Target sequence: MLVIPAIDLMGGEAVRLEKGDFATKTVYARHPAEKAEEFARAGATLLHVVDLDGAKAGWPVNLDAVRAICEVPGIEVELGGGLRSLPDIEKVLALGVRYVVLGTAAVERLGLVEQACQRFPGQVRAGIDARNGEVKIAGWLEGTGLAAVDVARKVKGAGVGLVEYTDVARDGMFTGVDAAGAARIQAEAGIPVVASGGVASLDDVTACRAAGLAGVIVGKALYERRIDLAAAIRAAAA

Starting nanobody (VHH) sequence: QVQLVESGGGLVQPGRSLRLSCAASGYDISDYFPAWYRQAPGKQRELVASIWVDGDANYADSVKGRFTISRDNGKNTVYLQMNSLKPEDTAVYYCNVGFSDYWGQGTQVTVSS

Predicted starting complex, target first:
Amino acid sequence: MLVIPAIDLMGGEAVRLEKGDFATKTVYARHPAEKAEEFARAGATLLHVVDLDGAKAGWPVNLDAVRAICEVPGIEVELGGGLRSLPDIEKVLALGVRYVVLGTAAVERLGLVEQACQRFPGQVRAGIDARNGEVKIAGWLEGTGLAAVDVARKVKGAGVGLVEYTDVARDGMFTGVDAAGAARIQAEAGIPVVASGGVASLDDVTACRAAGLAGVIVGKALYERRIDLAAAIRAAAA
Amino acid sequence: QVQLVESGGGLVQPGRSLRLSCAASGYDISDYFPAWYRQAPGKQRELVASIWVDGDANYADSVKGRFTISRDNGKNTVYLQMNSLKPEDTAVYYCNVGFSDYWGQGTQVTVSS
Repeated sequence: MLVIPAIDLMGGEAVRLEKGDFATKTVYARHPAEKAEEFARAGATLLHVVDLDGAKAGWPVNLDAVRAICEVPGIEVELGGGLRSLPDIEKVLALGVRYVVLGTAAVERLGLVEQACQRFPGQVRAGIDARNGEVKIAGWLEGTGLAAVDVARKVKGAGVGLVEYTDVARDGMFTGVDAAGAARIQAEAGIPVVASGGVASLDDVTACRAAGLAGVIVGKALYERRIDLAAAIRAAAA
Repeated sequence: QVQLVESGGGLVQPGRSLRLSCAASGYDISDYFPAWYRQAPGKQRELVASIWVDGDANYADSVKGRFTISRDNGKNTVYLQMNSLKPEDTAVYYCNVGFSDYWGQGTQVTVSS
């Protein structure tokens, strides 16, 4: 099972937000590639990178930082945020990004997801944010009425090879990861799932591995030194 | 600029039918995920129906079997066929495309004797 460190980008810097609130920004690195090098030295092979400015704008913004991260030896990058057209997806892949993570577009524009999978086979992943199994869209206060499992089935049918599931109530908290919810989606939709949100300890990493998940994304717990990344990678491999 | 114009509401007796229309401009609905929402007085806006690009539809439990969402991509229009209307269906009905934060005026549906 993979342990995937997260890097969130805003203003060219590595930051963390509490529950996606831009007013809660904490800067962890002014040069995000230095953080990527640290994670690579600890044994990480894939980084989960989010362009927060891109997500807000609807197009890629932090491309210089993304390029610098992609130049770090021994590590691959997956990128989300602001990827809403085939030209923008092609552009970030040309920088050396290994996978694109399509979040809102996976629900909003399934046709774009299909086209991306046809054009860039094996390089498209979908991010699904949910609360109590219902899909949540950032900034959307109304209910979506969509089950996360059903969206996972739709994106699988579109050609997506992996789903990244975030329990939005746990994201940026130390409340534990929803390994069981992620495993349920994996089993019922028949697609590999990476769990995200709420990782607090190595027990969360072990729970995700025991559930047979493809991976776990770890953010705040790494930056606040609640988890040693090398230890988490060893726990995921046992 | 995107505009969504809802129409087809009115005052009807219980058990009757209405068909709501949502004309979109500035959007090509064939590329997006359309939905109908409704808001009764003093209540939160709630999902009624939505439809995937492949035609697969989702419904609130309260309207399953009575309401049908559809679209005509050639007319860039989303429809809600509402059969067997009940007083509980009384609300302002809104369409939405792609989870846009723009809401039109909506169309009032009132079901009473």

The target is 1-(5-phosphoribosyl)-5-[(5-phosphoribosylamino)methylideneamino] imidazole-4-carboxamide isomerase. The site spans helices and loops, where the hydrophobic Val107, Leu110, Ile137, Trp140, Leu146 and Val151 lie among the charged Glu108, Arg109, Glu142 and Lys154. The nanobody meets it with all three CDR loops and part of its framework. Numbering is sequential along each chain and follows no antibody scheme.

All structures and effects on binding here are computed, and none has been tested by experiment. Each step is compared with the reference, the best design up to that point.

## Step 1: Ser100

The binder's Ser100, in CDR3, only grazes the target's Trp140. Is binding impaired by S100N?

No, it is predicted to be preserved, and the starting design remains the reference. Asn100 makes the same marginal contact, so one small polar residue seems able to stand in for the other. Elsewhere, the binder's Asp31 gains a salt bridge to the target's Arg109, with no evident net benefit.

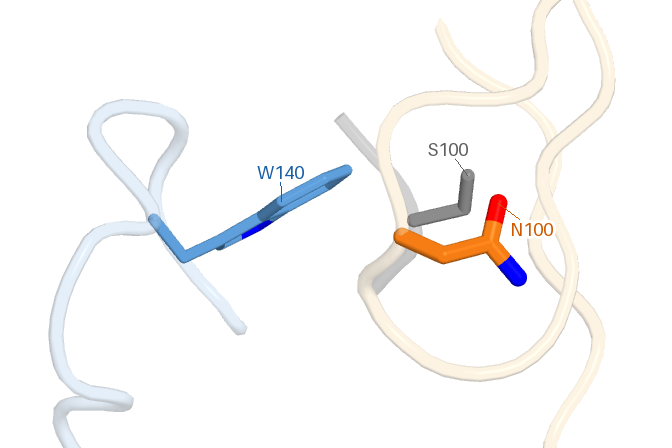
S100N beside the target's Trp140, with the old side chain gray, the new one orange and the target blue. Dashes in these pictures mark polar contacts in a single prediction; the text goes by what most predictions agree on, which may be fewer bonds.

## Step 2: Phe33 and Asp101

In CDR1, Phe33 lies against the target's Glu108 and Leu146, and its backbone hydrogen-bonds to that of Glu108. Asp101, in CDR3, brushes the target's Trp140. How would binding shift if the binder took on F33L/D101N?

It would probably strengthen, the model predicts, and this variant becomes the reference. Leu33 keeps the backbone bond but loses the packing, while Asn101 has no lasting contact. The binder's Asp31 gains a salt bridge to the target's Arg109 and backbone hydrogen bonds to Leu110 and Gly111, though the binder's Trp52 loses contact with the target's Val107. A smaller residue at position 33 may let CDR1 settle closer, but neither change can be credited alone.

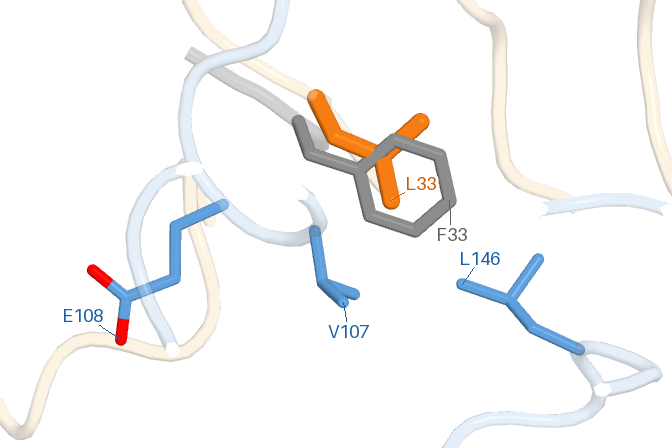
F33L with the target's Val107, Glu108 and Leu146.

## Step 3: Asp31 and Asn96

Besides making those bonds, CDR1's Asp31 rests against the target's Arg109 and Gly111 and hydrogen-bonds to Gln115. CDR3's Asn96 leans on the target's Trp140. Is the D31Y/N96M variant a poorer binder than the reference?

Yes, a far poorer one by prediction, and it cannot be placed reliably on the target. Tyrosine removes the charge that pairs with Arg109, and methionine may crowd Trp140. Either or both could be responsible.

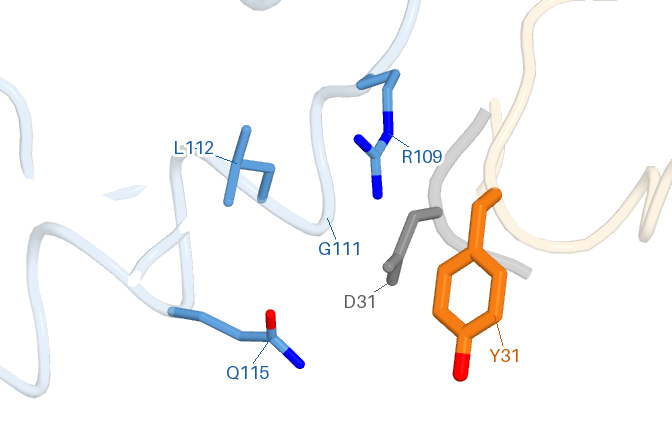
D31Y with the target's Arg109, Gly111, Leu112 and Gln115.

## Step 4: Tyr32

Tyr32, in CDR1, sits against the target's Arg109. Is binding worse or better with Y32F?

Neither; predicted binding is about the same, so the reference keeps tyrosine. Phe32 also sits against Arg109, which suggests that the ring supplies the contact and the hydroxyl adds little.

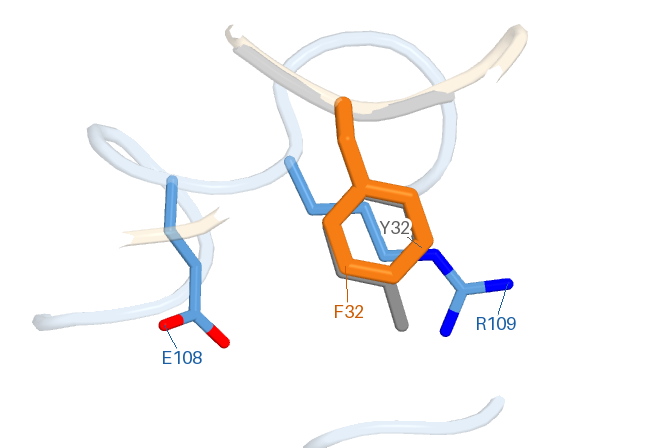
Y32F with the target's Glu108 and Arg109.

## Step 5: Gly98 and Ser100

In CDR3, Gly98 skims the target's Glu108, as Ser100 does its Trp140. Would swapping the reference for the G98V/S100P variant improve our hit?

No, it is a large predicted setback, with no trustworthy bound arrangement. Both changes restrict the backbone and may distort CDR3, though their effects cannot be separated here.

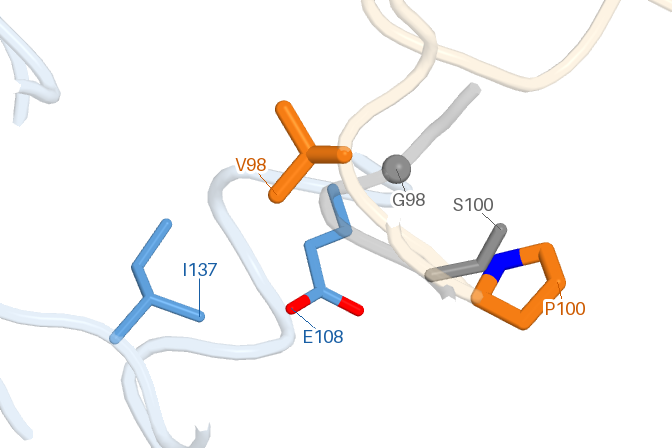
G98V/S100P with the target's Glu108 and Ile137.

## Step 6: Phe99

CDR3's Phe99 nestles among the target's Val107, Glu108, Ile137, Trp140 and Thr144. Is binding impaired by F99Y?

Yes, predicted binding is severely impaired, and the new contacts are too uncertain to describe. The only addition is a hydroxyl, which may find neither room nor a hydrogen-bond partner in these largely hydrophobic surroundings.

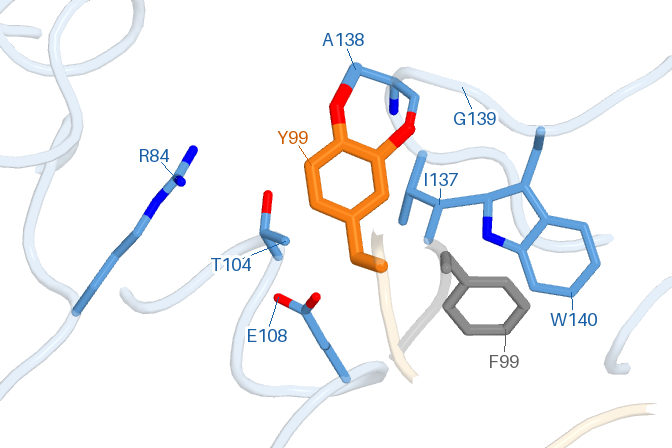
F99Y with target residues including Glu108, Ile137 and Trp140.

## Step 7: Asp31

Asp31 ties CDR1 to the target's Arg109, Leu110, Gly111 and Gln115. How would binding shift if the binder took on D31F?

It would likely weaken, according to the model, so aspartate stays. Phe31 rests on Gln115 without the salt bridge or hydrogen bonds. The binder's Leu33 gains contact with the target's Leu146 but loses its backbone bond to Glu108, and the binder's Val53 parts from the target's Leu110. A bulky, uncharged ring appears to unseat its neighbors as well as forfeit the polar contacts.

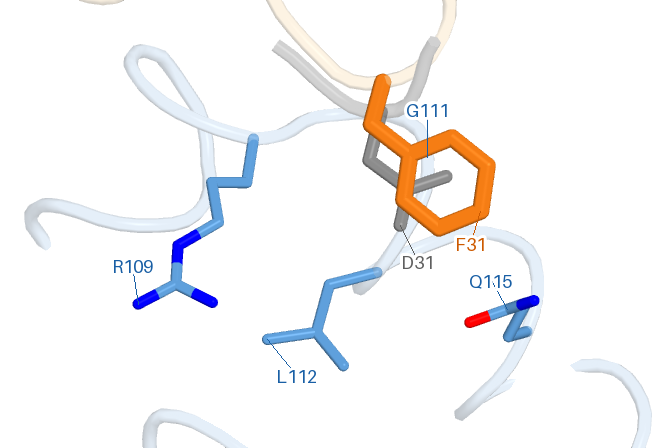
D31F with the target's Arg109, Gly111, Leu112 and Gln115.

## Step 8: Ser100

CDR3's Ser100 has just a glancing contact with the target's Trp140. Is the S100I variant a poorer binder than the reference?

Yes, it is predicted to be much poorer, and no dependable complex emerges. So faint a contact does not explain the loss. Since asparagine is tolerated in the starting design, the trouble may be isoleucine's hydrophobicity or its branching next to the backbone.

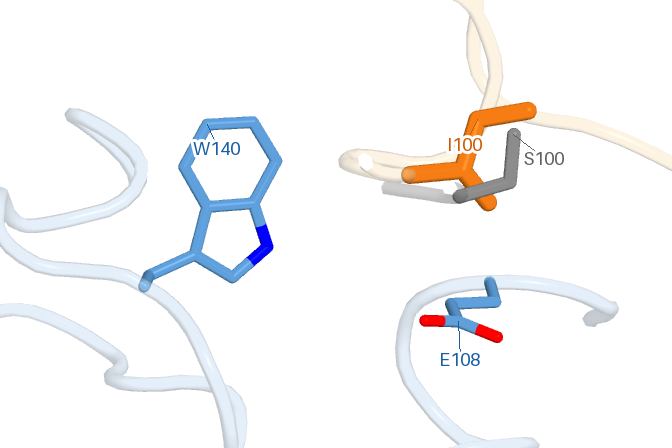
S100I with the target's Glu108 and Trp140.

## Step 9: Trp52

In CDR2, Trp52 covers the target's Leu110, Leu146, Val151 and Lys154. Is binding worse or better with W52N?

Far worse, as computed, with the nanobody's position left uncertain. Small, polar asparagine presumably cannot cover the hydrophobic patch that the broad indole ring buries.

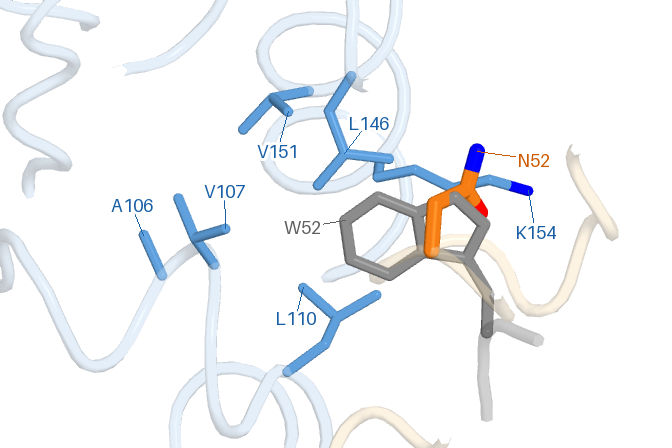
W52N laid onto the earlier design's pose, with the target's Leu110, Leu146, Val151 and Lys154.

## Step 10: Asp54 and Ser100

CDR2's Asp54 forms a salt bridge with the target's Lys154, while CDR3's Ser100 lightly meets the target's Trp140. Would swapping the reference for the D54T/S100G variant improve our hit?

No, the prediction is a major setback, and the model settles on no convincing complex. Threonine lacks the charge for the salt bridge, and glycine may loosen CDR3, but neither change is tested alone.

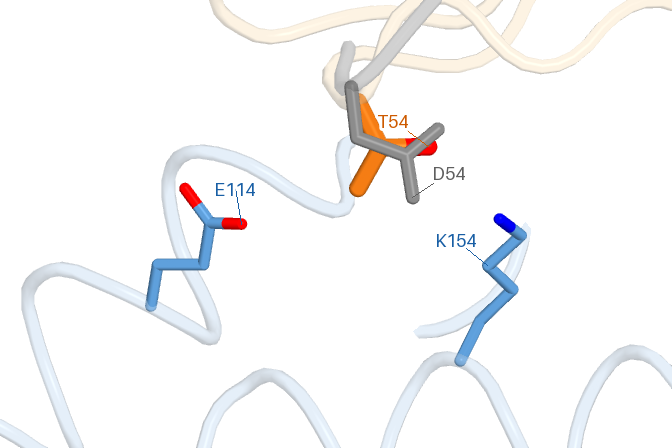
D54T laid onto the earlier design's pose, with the target's Glu114 and Lys154.

## Step 11: Gly98 and Phe99

In CDR3, Gly98 hardly reaches the target's Glu108, whereas Phe99 fits against the cluster around the target's Ile137 and Trp140. Is binding impaired by G98N/F99L?

Yes, it is expected to be greatly impaired, and no contacts can be assigned with confidence. Leucine may fill the space less well than phenylalanine, or asparagine may disturb the loop.

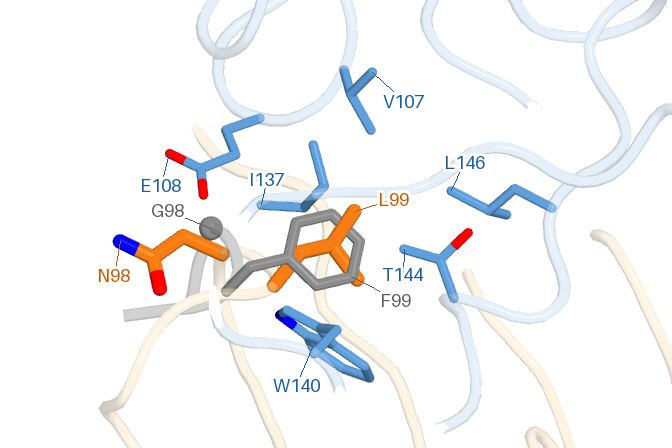
G98N/F99L with the target's Val107, Glu108, Ile137, Trp140, Thr144 and Leu146.

## Step 12: Gly98

CDR3's Gly98 has no side chain and only slight contact with the target's Glu108. How would binding shift with G98N alone?

It is predicted to weaken sharply, again with no reliable placement. Asparagine is enough to cause a large loss, so step 11 says little about leucine at position 99. Glycine may allow a turn or a close approach that side chains obstruct, which would also fit the valine variant in step 5.

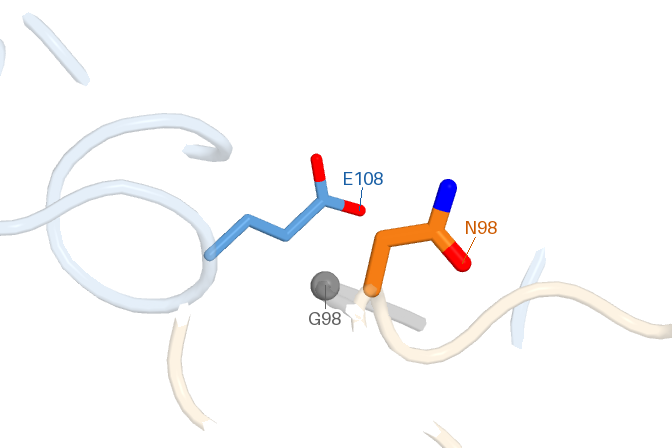
G98N with the target's Glu108.

## Step 13: Asn96

Asn96, at the base of CDR3, lies against the target's Trp140. Is the N96D variant a poorer binder than the reference?

Yes, far poorer in the model, which leaves its binding mode unresolved. Aspartate has nearly the same shape as asparagine, so the likely cost is burying a negative charge beside Trp140 or losing the amide's ability to donate hydrogen bonds.

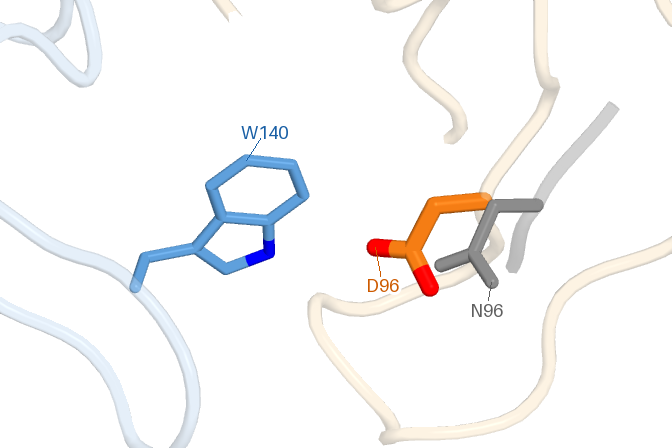
N96D with the target's Trp140.

## Step 14: Pro34

Pro34, in CDR1, makes no consistent contact with the target. Is binding worse or better with P34M?

Better, by prediction, and the variant becomes the reference. Met34 makes no consistent contact either, and the binder's Phe99 loses its packing against the target's Glu108. The contacts do not explain the gain; replacing proline may help the nanobody's own structure.

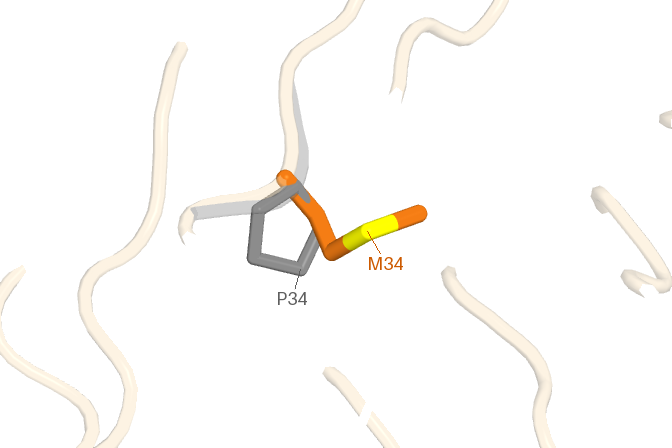
P34M, with no target residue close enough to be drawn.

## What does this target want from a binder?

The best design carries F33L/P34M/D101N and is predicted to bind far better than the start, with moderate confidence in its modeled interface.

Its sequence: QVQLVESGGGLVQPGRSLRLSCAASGYDISDYLMAWYRQAPGKQRELVASIWVDGDANYADSVKGRFTISRDNGKNTVYLQMNSLKPEDTAVYYCNVGFSNYWGQGTQVTVSS

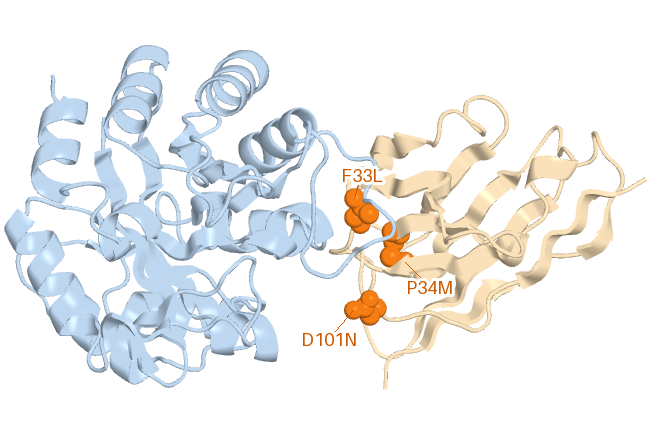
The whole final complex, with the target pale blue, the binder pale orange and the side chains that differ from the start as orange spheres.

The predictions favor aromatic anchors on the target's hydrophobic patches: the binder's Trp52 over Leu110, Leu146 and Val151, and its Phe99 among Val107, Ile137, Trp140, Thr144 and Leu146. A neutral Asn96 suits the target's Trp140, which also meets the framework's Tyr37 and Trp103, both left unvaried.

Around these anchors, the modeled interface pairs acidic binder residues with basic target ones. Asp31 pairs with the target's Arg109, amid backbone hydrogen bonds from CDR1. Asp54 and Asp56 pair with the target's Lys154, though their individual worth is untested. The predictions also favor glycine at binder position 98, a small polar residue at 100, methionine over proline at 34, and Leu33 together with Asn101. Position 32 accepts tyrosine or phenylalanine.

They disfavor a bulky ring at binder position 31, a small polar replacement for Trp52, a negative charge at 96, a side chain such as asparagine at 98, a hydroxyl on the ring at 99 and isoleucine at 100.